Side-chain requirements of a minibinder for a bacterial MOSC domain-containing protein

The site on this bacterial MOSC domain-containing protein poses a mixed chemical problem. It is rich in arginines, whose charges need water or polar partners, but among them lie proline, leucine and glycine residues that offer little for a polar side chain to pair with. All effects on binding described here, like the structures behind them, are computed rather than measured.

Target sequence: MALTVAGLWRYPVKTLAGEVLDDAWVDDDGIRGDRIVHVRGPEGVRTSRRQYQLLGLHGTLGADGIPLVNGEPWQSEAAAAAVREAAGADAWLAAYTGVERFDVLPLLVATDGAVQEFGRDIRRLRPNLLVGGVPGMAEREWEGRYLHIGTVVIRLDSLRARCPMTTVDPDAITRDPEVLRDIGRRFGGKLALNAEVVQPGRIRLHDVIHLV

Starting 93-residue minibinder: MKVRSNFKEALKAIKNDPDPNAEFLLVVNEEFLKSAFNDPFFDPDDISEDDLSAMYLEYVWVVYSEAKKYGKTLYVEYEGKEYSVEDFFKKND

This is the structural model for those sequences.
């Protein structure tokens, strides 16, 4: 019955696998350090929709706030080589600022009931926040509502239409398009909620959440 | 009289059209995907046929779910042929 923070994630390098957090600072533009580096080619931003091998690289935030690719500083030759191997010889990493670094809104909020119904690895959904204690598909009724977590306030905007990124197995890095077909058939194409920050602050795993 | 729409137009019109008997014809083609997929670098020619098929189905499901929510009737035009949305899913899913 009580709603809690059941999971927190950050993805310092857009498209790459991210990291599990025990706590996070939530700024006006989302989880601190989220999506602050991206992969480019001569044509623009590269993502897992074409370059799905990028999901096999791990993005984390280092001690000084420096993003790491597989544990190496993002501006290092080791990180550059990993990115070229995954995304093409002409790919490179660049700093990423502004609102366009997010596909929809700064936060993606999943619920444990919906993840259970989905029946697949939550990492396919790439959430920032997992709300625990949510029965079934109750998230379907949450558009326009607010989460209060201590002093932090998050507005739940809209259910998120999913994309081909969900088809990639987070461990094997292999595609299965049936995952997206299944999301269409069973969930009307939408899982988790696009969200934005109303009141910044700090969130910790197991914090109580009030849905308003 | 069916209102011809791409993805964005359909979602807006289904929600806002005051006619309780309005029928919508969703034109499912590359323009539909470009309308649905908020990515200026999206190129359907670079996507495998199986992934494209899954994307078409998923985005039609998105519009159909909205049509059901607002009590509107939805038809699909795909590859020059018109379907009820239910027949579209049976044939292409």
């Amino acid at each position: 019955m009580a709603l809690t923070v059941a999971g927190l994630w950050r993805y310092p390098v857009k498209t790459l696998a991210g990291e599990v957090l025990d706590d996070a600072w939530v700024d006006d533009d989302g989880i601190r350090g989220d999506r602050i580096v991206h992969v480019r080619g001569p044509e623009g931003v590269r993502t897992s929709r074409r370059q799905y091998q990028l999901l096999g690289l791990h993005g984390t935030l280092g001690a000084d706030g420096i993003p790491l690719v597989n544990g190496e500083p993002w501006q290092s030759e080791a990180a550059a080589a990993a990115v070229r191997e995954a995304a093409g010889a002409d790919a490179w990493l660049a700093a990423y600022t502004g609102v366009e670094r997010f596909d929809v809104l700064p936060l993606l909020v999943a619920t444990d009931g919906a993840v259970q119904e989905f029946g697949r690895d939550i990492r396919r959904l790439r959430p920032n926040l997992l709300v625990g204690g949510v029965p079934g598909m109750a998230e379907r009724e949450w558009e326009g509502r607010y989460l209060h977590i201590g002093t932090v306030v998050i507005r739940l905007d809209s259910l998120r239409a999913r994309c081909p990124m969900t088809t990639v197995d987070p461990d094997a890095i292999t595609r299965d398009p049936e995952v997206l077909r299944d999301i269409g058939r069973r969930f009307g194409g939408k899982l988790a909620l696009n969200a934005e920050v109303v009141q910044p602050g700090r969130i910790r795993l197991h914090d109580v959440i009030h849905l308003v | 009289m069916k209102v011809r729409s791409n993805f964005k137009e359909a979602l807006k019109a289904i929600k806002n059209d005051p006619d309780p008997n309005a029928e919508f014809l969703l034109v499912v083609n590359e323009e539909f995907l470009k309308s649905a997929f908020n990515d200026p670098f999206f190129d359907p020619d670079d996507i495998s046929e199986d992934d494209l098929s899954a994307m078409y189905l998923e985005y039609v499901w998105v519009v159909y779910s909205e049509a059901k929510k607002y009590g509107k009737t939805l038809y699909v035009e795909y590859e020059g042929k018109e379907y009820s949305v239910e027949d579209f899913f049976k044939k292409n899913d």

Each candidate is made from, and compared with, the template: the best design up to that point.

1. With p.Phe37Leu, computed binding goes up sharply. Phe37, in the binder's second helix, rests against target Arg49 and Pro164. Leucine keeps both contacts and adds a backbone hydrogen bond with Arg49, although binder Phe41 loses touch with target Gly44 and binder Asp93 stops packing against target Arg185. The smaller nonpolar side chain may let the backbone settle closer. This candidate becomes the template.

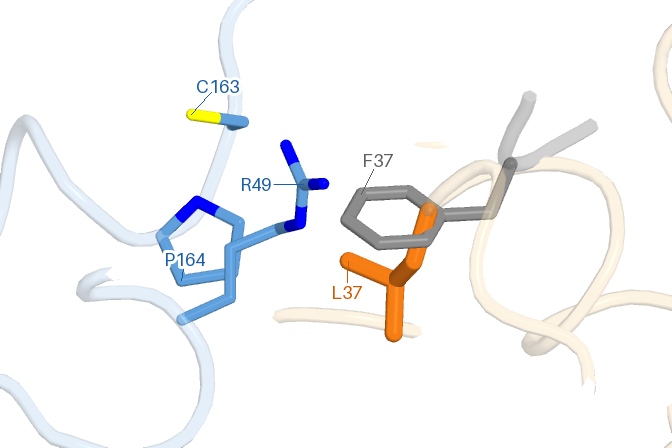
The mutation p.Phe37Leu, with the old side chain in gray, the new one in orange, and target Arg49, Cys163 and Pro164 in blue. Only one of the repeated predictions is pictured each time, with dashes for its possible hydrogen bonds; only those that persist from model to model count as bonds in the text.

2. The mutation p.Asp50Lys is strongly disfavored by the calculation. Asp50, in the binder's third helix, touches target Pro177 and holds target Arg181 through a salt bridge and a backbone hydrogen bond. The lysine variant cannot be placed reliably on the target, plausibly because the acidic partner of Arg181 is gone.

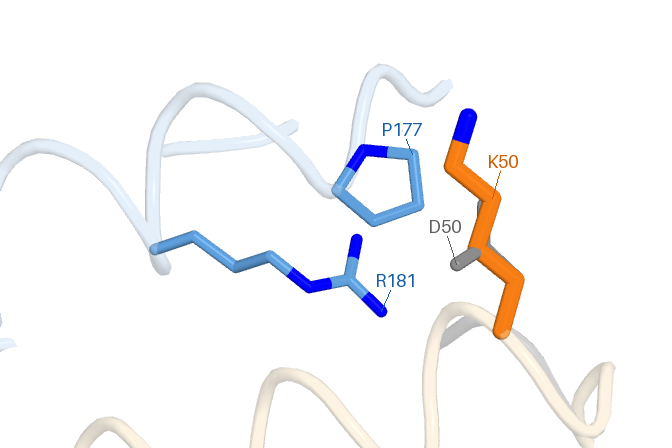
The p.Asp50Lys variant laid onto the template's pose, near target Pro177 and Arg181.

3. Predicted affinity is much lower for p.Ala54Asp/p.Trp61Tyr. In the template's third helix, Ala54 nestles among target Pro177, Leu180 and Arg181, while Trp61 covers target Gly184, Arg185 and Gly188. No dependable complex emerges for the variant. Burying a carboxylate or shrinking the aromatic surface could each be costly, but their effects cannot be separated here.

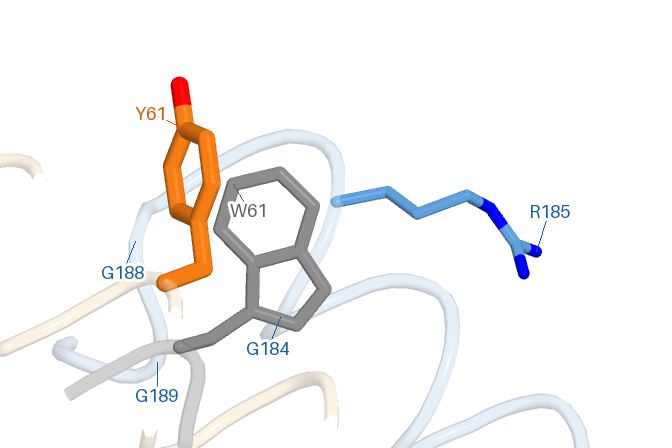
The mutation p.Trp61Tyr beside target Gly184, Arg185, Gly188 and Gly189.

4. For p.Phe41Leu/p.Asp50His, computed binding falls steeply. Binder Phe41 reaches from a loop to target Glu43, and binder Asp50 pairs with target Arg181; the variant's contacts are uncertain. A mostly neutral histidine would forfeit that salt bridge, though the loop mutation may also contribute.

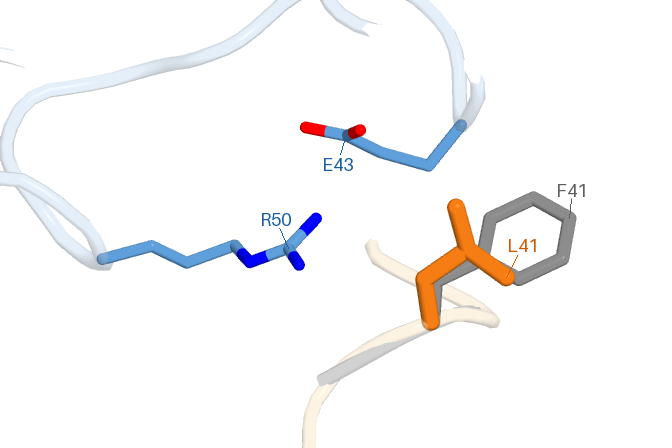
The mutation p.Phe41Leu, overlaid on the template's pose, with target Glu43 and Arg50.

5. The calculation strongly disfavors p.Tyr59Gln. Tyr59, in the binder's third helix, only grazes target Arg162, Cys163 and Pro164, yet glutamine leaves the binder without a well-defined position on the target. Such light contacts do not explain so large a loss.

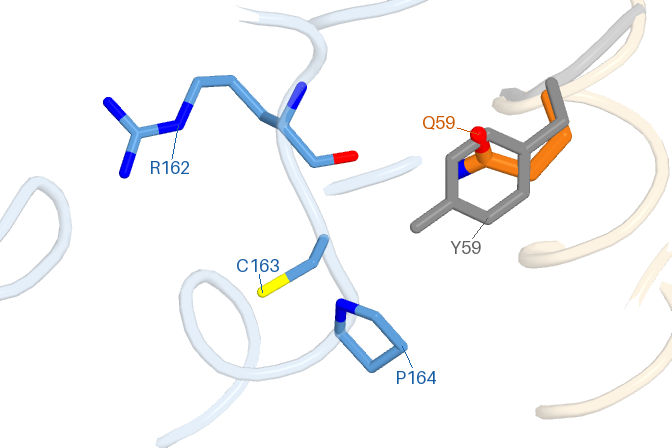
The p.Tyr59Gln variant superposed on the template's pose, with target Arg162, Cys163 and Pro164.

6. With p.Leu37Lys, predicted affinity is far lower. Binder Leu37 lies against target Arg49 and Pro164, whereas the lysine variant has no reliable docked arrangement. A positive charge probably fits poorly between an arginine and a nonpolar proline ring.

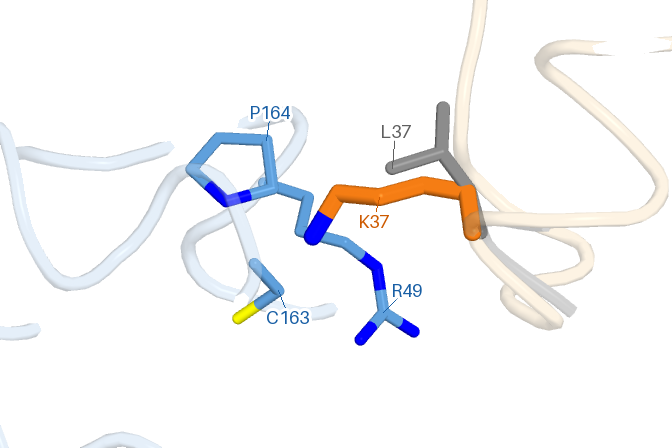
The p.Leu37Lys variant laid onto the template's pose, beside target Arg49, Cys163 and Pro164.

7. Computed binding goes down markedly with p.Asp50Tyr. The template's aspartate engages target Pro177 and Arg181, but where the tyrosine sits is unresolved. Aromatic rings can stack against arginine, yet that seems no substitute for the charge pair here.

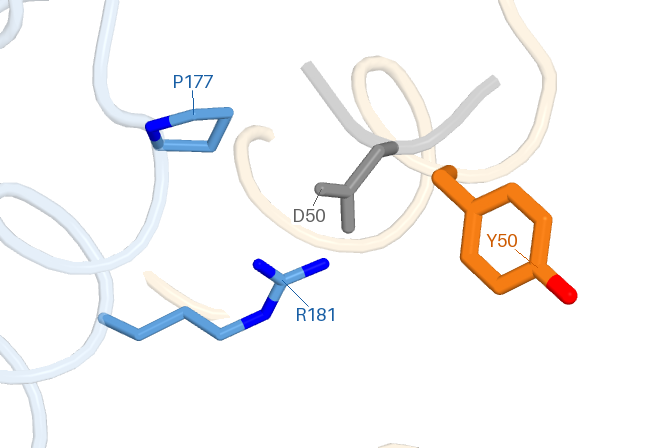
The p.Asp50Tyr variant overlaid on the template's pose, with target Pro177 and Arg181.

8. The candidate p.Tyr59Ser has much lower predicted affinity. Where the binder's tyrosine brushes target Arg162 through Pro164, serine makes no lasting contact. Since glutamine also fares badly, the ring may support the binder's own fold or the shape of its binding face, although the interface contacts cannot establish this.

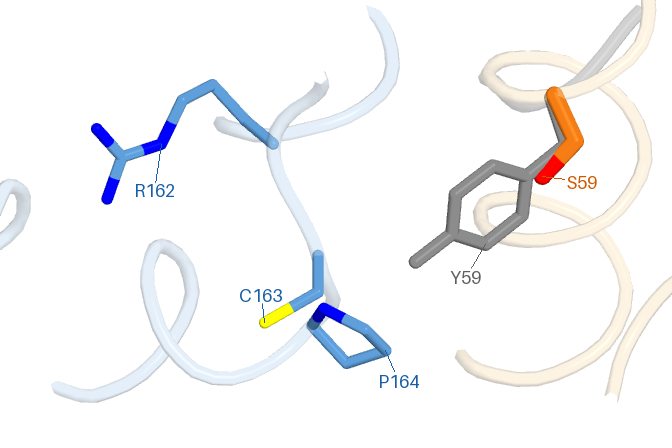
The mutation p.Tyr59Ser near target Arg162, Cys163 and Pro164.

9. The mutation p.Asp50Trp is heavily disfavored by the calculation. Tryptophan cannot reproduce the salt bridge to target Arg181, and the modelled complex is unreliable. Basic and aromatic replacements thus behave alike, which suggests the missing carboxylate as a shared cause, perhaps compounded by their greater size.

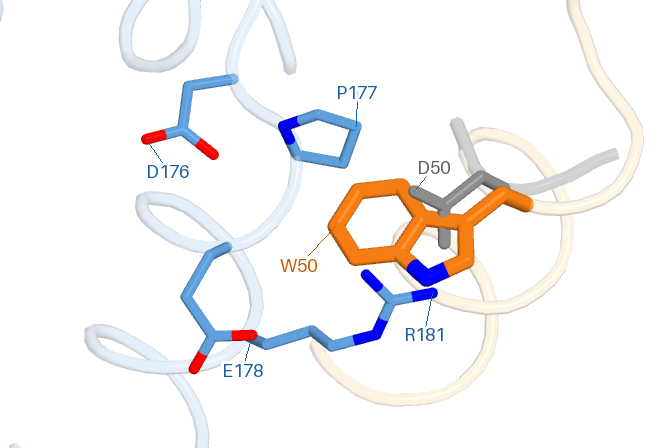
The p.Asp50Trp variant superposed on the template's pose, with target Asp176, Pro177, Glu178 and Arg181.

10. With p.Glu58Arg, computed binding drops sharply. Glu58, in the binder's third helix, hydrogen-bonds to the backbone of target Arg162 and lies against target Leu180 and Gly189. The variant yields no trustworthy placement. A longer, positive side chain may be hard to accommodate in this partly nonpolar spot on a basic surface.

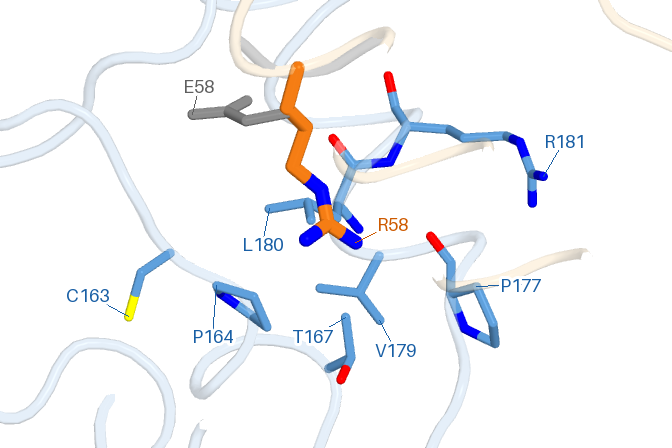
The p.Glu58Arg variant laid onto the template's pose, among target residues including Cys163, Pro164, Leu180 and Arg181.

11. Predicted affinity is higher with p.Lys91Glu. Neither lysine nor glutamate at this position in the binder's fourth helix touches the target consistently, so contacts do not account for the gain. A more negative binder may better complement the arginine-rich site at a distance. The mutation joins Leu37 in the template.

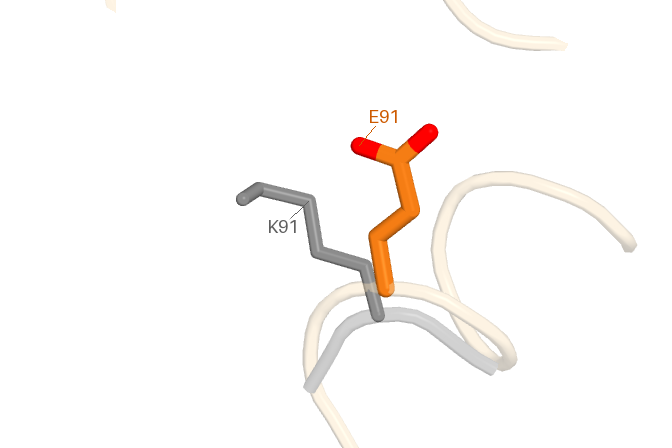
The mutation p.Lys91Glu, with no target residue close enough to be drawn.

12. The pair p.Ile47Tyr/p.Glu58Leu is favored by the calculation. Ile47, in a binder loop, only skims target Arg175; tyrosine lies against target Arg49, Pro164 and Arg175 and hydrogen-bonds to the Arg49 backbone. Binder Leu58 gives up glutamate's hydrogen bond to target Arg162, but keeps target Leu180 and Gly189 and reaches Ile183. Elsewhere, binder Asp46 gains a backbone hydrogen bond with target Arg175, binder Met55 meets target Leu180, and binder Ser65 loses its hydrogen bond to the backbone of target Gly188. Fuller nonpolar coverage is a plausible cause, but neither mutation can be credited alone. Both enter the template.

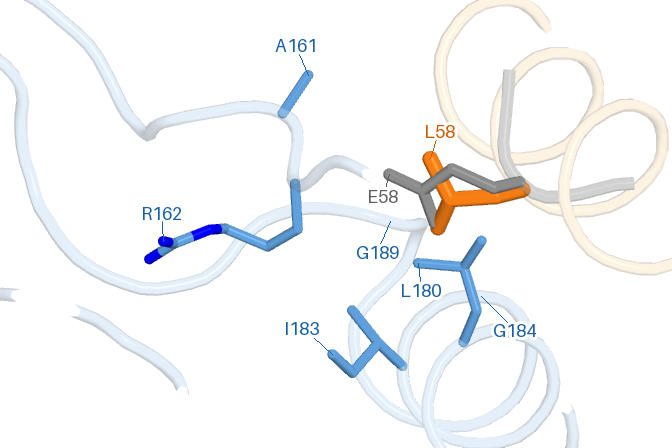
The mutation p.Glu58Leu among target Ala161, Arg162, Leu180, Ile183, Gly184 and Gly189.

13. Computed binding goes down with p.Leu37Trp. In the current template, Leu37 touches target Pro164; tryptophan retains this contact and adds target Cys163. The extra contact does not explain the loss, but together with the phenylalanine comparison, the result suggests that aromatic bulk fits less well than leucine.

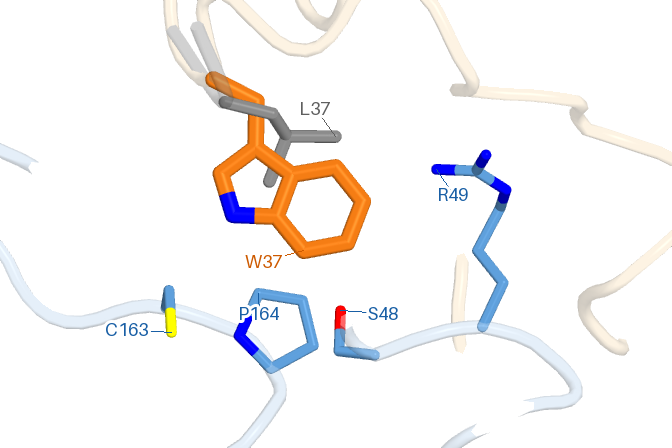
The mutation p.Leu37Trp beside target Ser48, Arg49, Cys163 and Pro164.

14. The mutation p.Phe41Asp leaves predicted affinity essentially unchanged. Both side chains touch target Glu43 from the binder's loop. Tolerance of such different chemistry implies that this contact contributes little, and the template keeps Phe41.

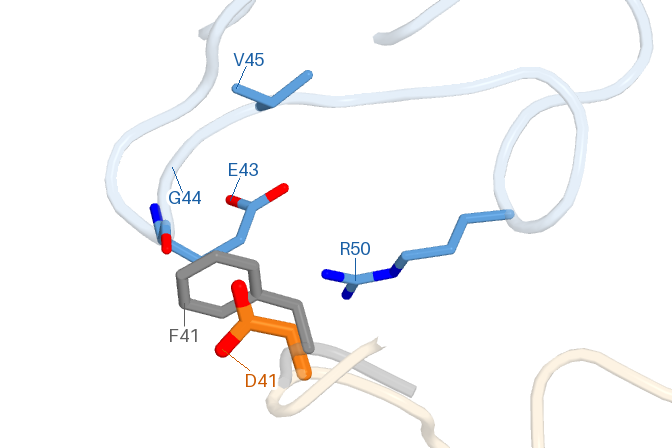
The mutation p.Phe41Asp near target Glu43, Gly44, Val45 and Arg50.

15. For p.Ala54Phe, predicted affinity is far lower. Phenylalanine keeps alanine's contacts with target Leu180 and Arg181 but loses Pro177, as does binder Asp50. Target Arg175 loses its backbone hydrogen bond with binder Asp46 and its packing against binder Tyr47. A new hydrogen bond from binder Asn38 to target Asp103 and a salt bridge from binder Asp51 to target Arg181 evidently do not compensate. The large ring probably pushes the helix out of its close fit.

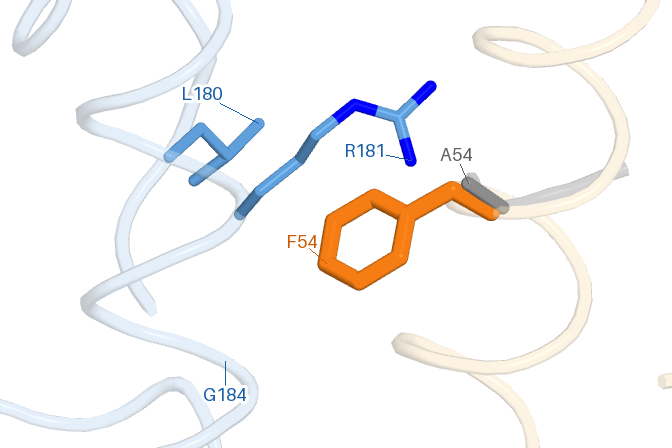
The mutation p.Ala54Phe, with the old binder laid onto the new pose, beside target Leu180, Arg181 and Gly184.

The best design overall is candidate 12, which carries p.Phe37Leu/p.Ile47Tyr/p.Glu58Leu/p.Lys91Glu. Its predicted affinity is far higher than that of the starting design, and its interface is modelled with confidence.

Its sequence: MKVRSNFKEALKAIKNDPDPNAEFLLVVNEEFLKSALNDPFFDPDDYSEDDLSAMYLLYVWVVYSEAKKYGKTLYVEYEGKEYSVEDFFKEND

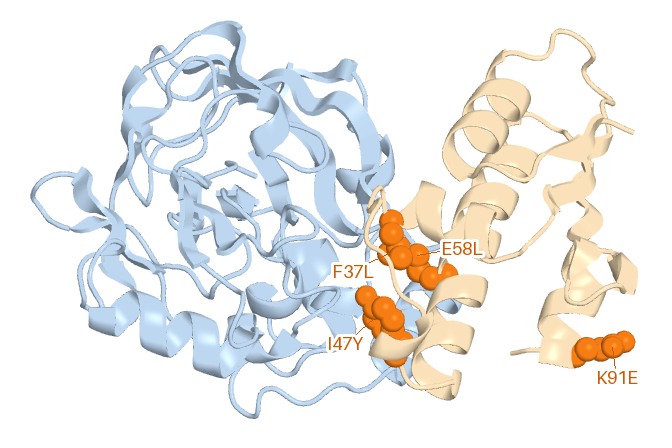
The whole final complex, with the target in pale blue, the binder in pale orange, and side chains that differ from the start as orange spheres.

For this target, the predictions favor a closely fitted nonpolar helix face bordered by acidic residues. On the binder, that means a small Ala54 against target Pro177 and Leu180, and a medium-sized aliphatic Leu37 on target Pro164. Binder Tyr47 and Leu58 are favored as a pair, covering target Arg49 and Arg175 on one side and Leu180 and Ile183 on the other. Binder Tyr59, which in the final model hydrogen-bonds to the backbone of target Arg162, is preferred over smaller polar residues. Binder Trp61 spans target Gly184 and Gly188, although it is never varied alone.

Among the binder's acids, Asp50 opposite target Arg181 has the strongest support. Binder Asp39, Asp46, Asp51, Glu66 and Asp93 also form modelled salt bridges, and glutamate is favored over lysine at position 91, while position 41 appears tolerant. The predictions argue against aromatic bulk at binder positions 37 and 54, positive charge at 37, 50 and 58, and removal of either the Asp50 carboxylate or the Tyr59 ring.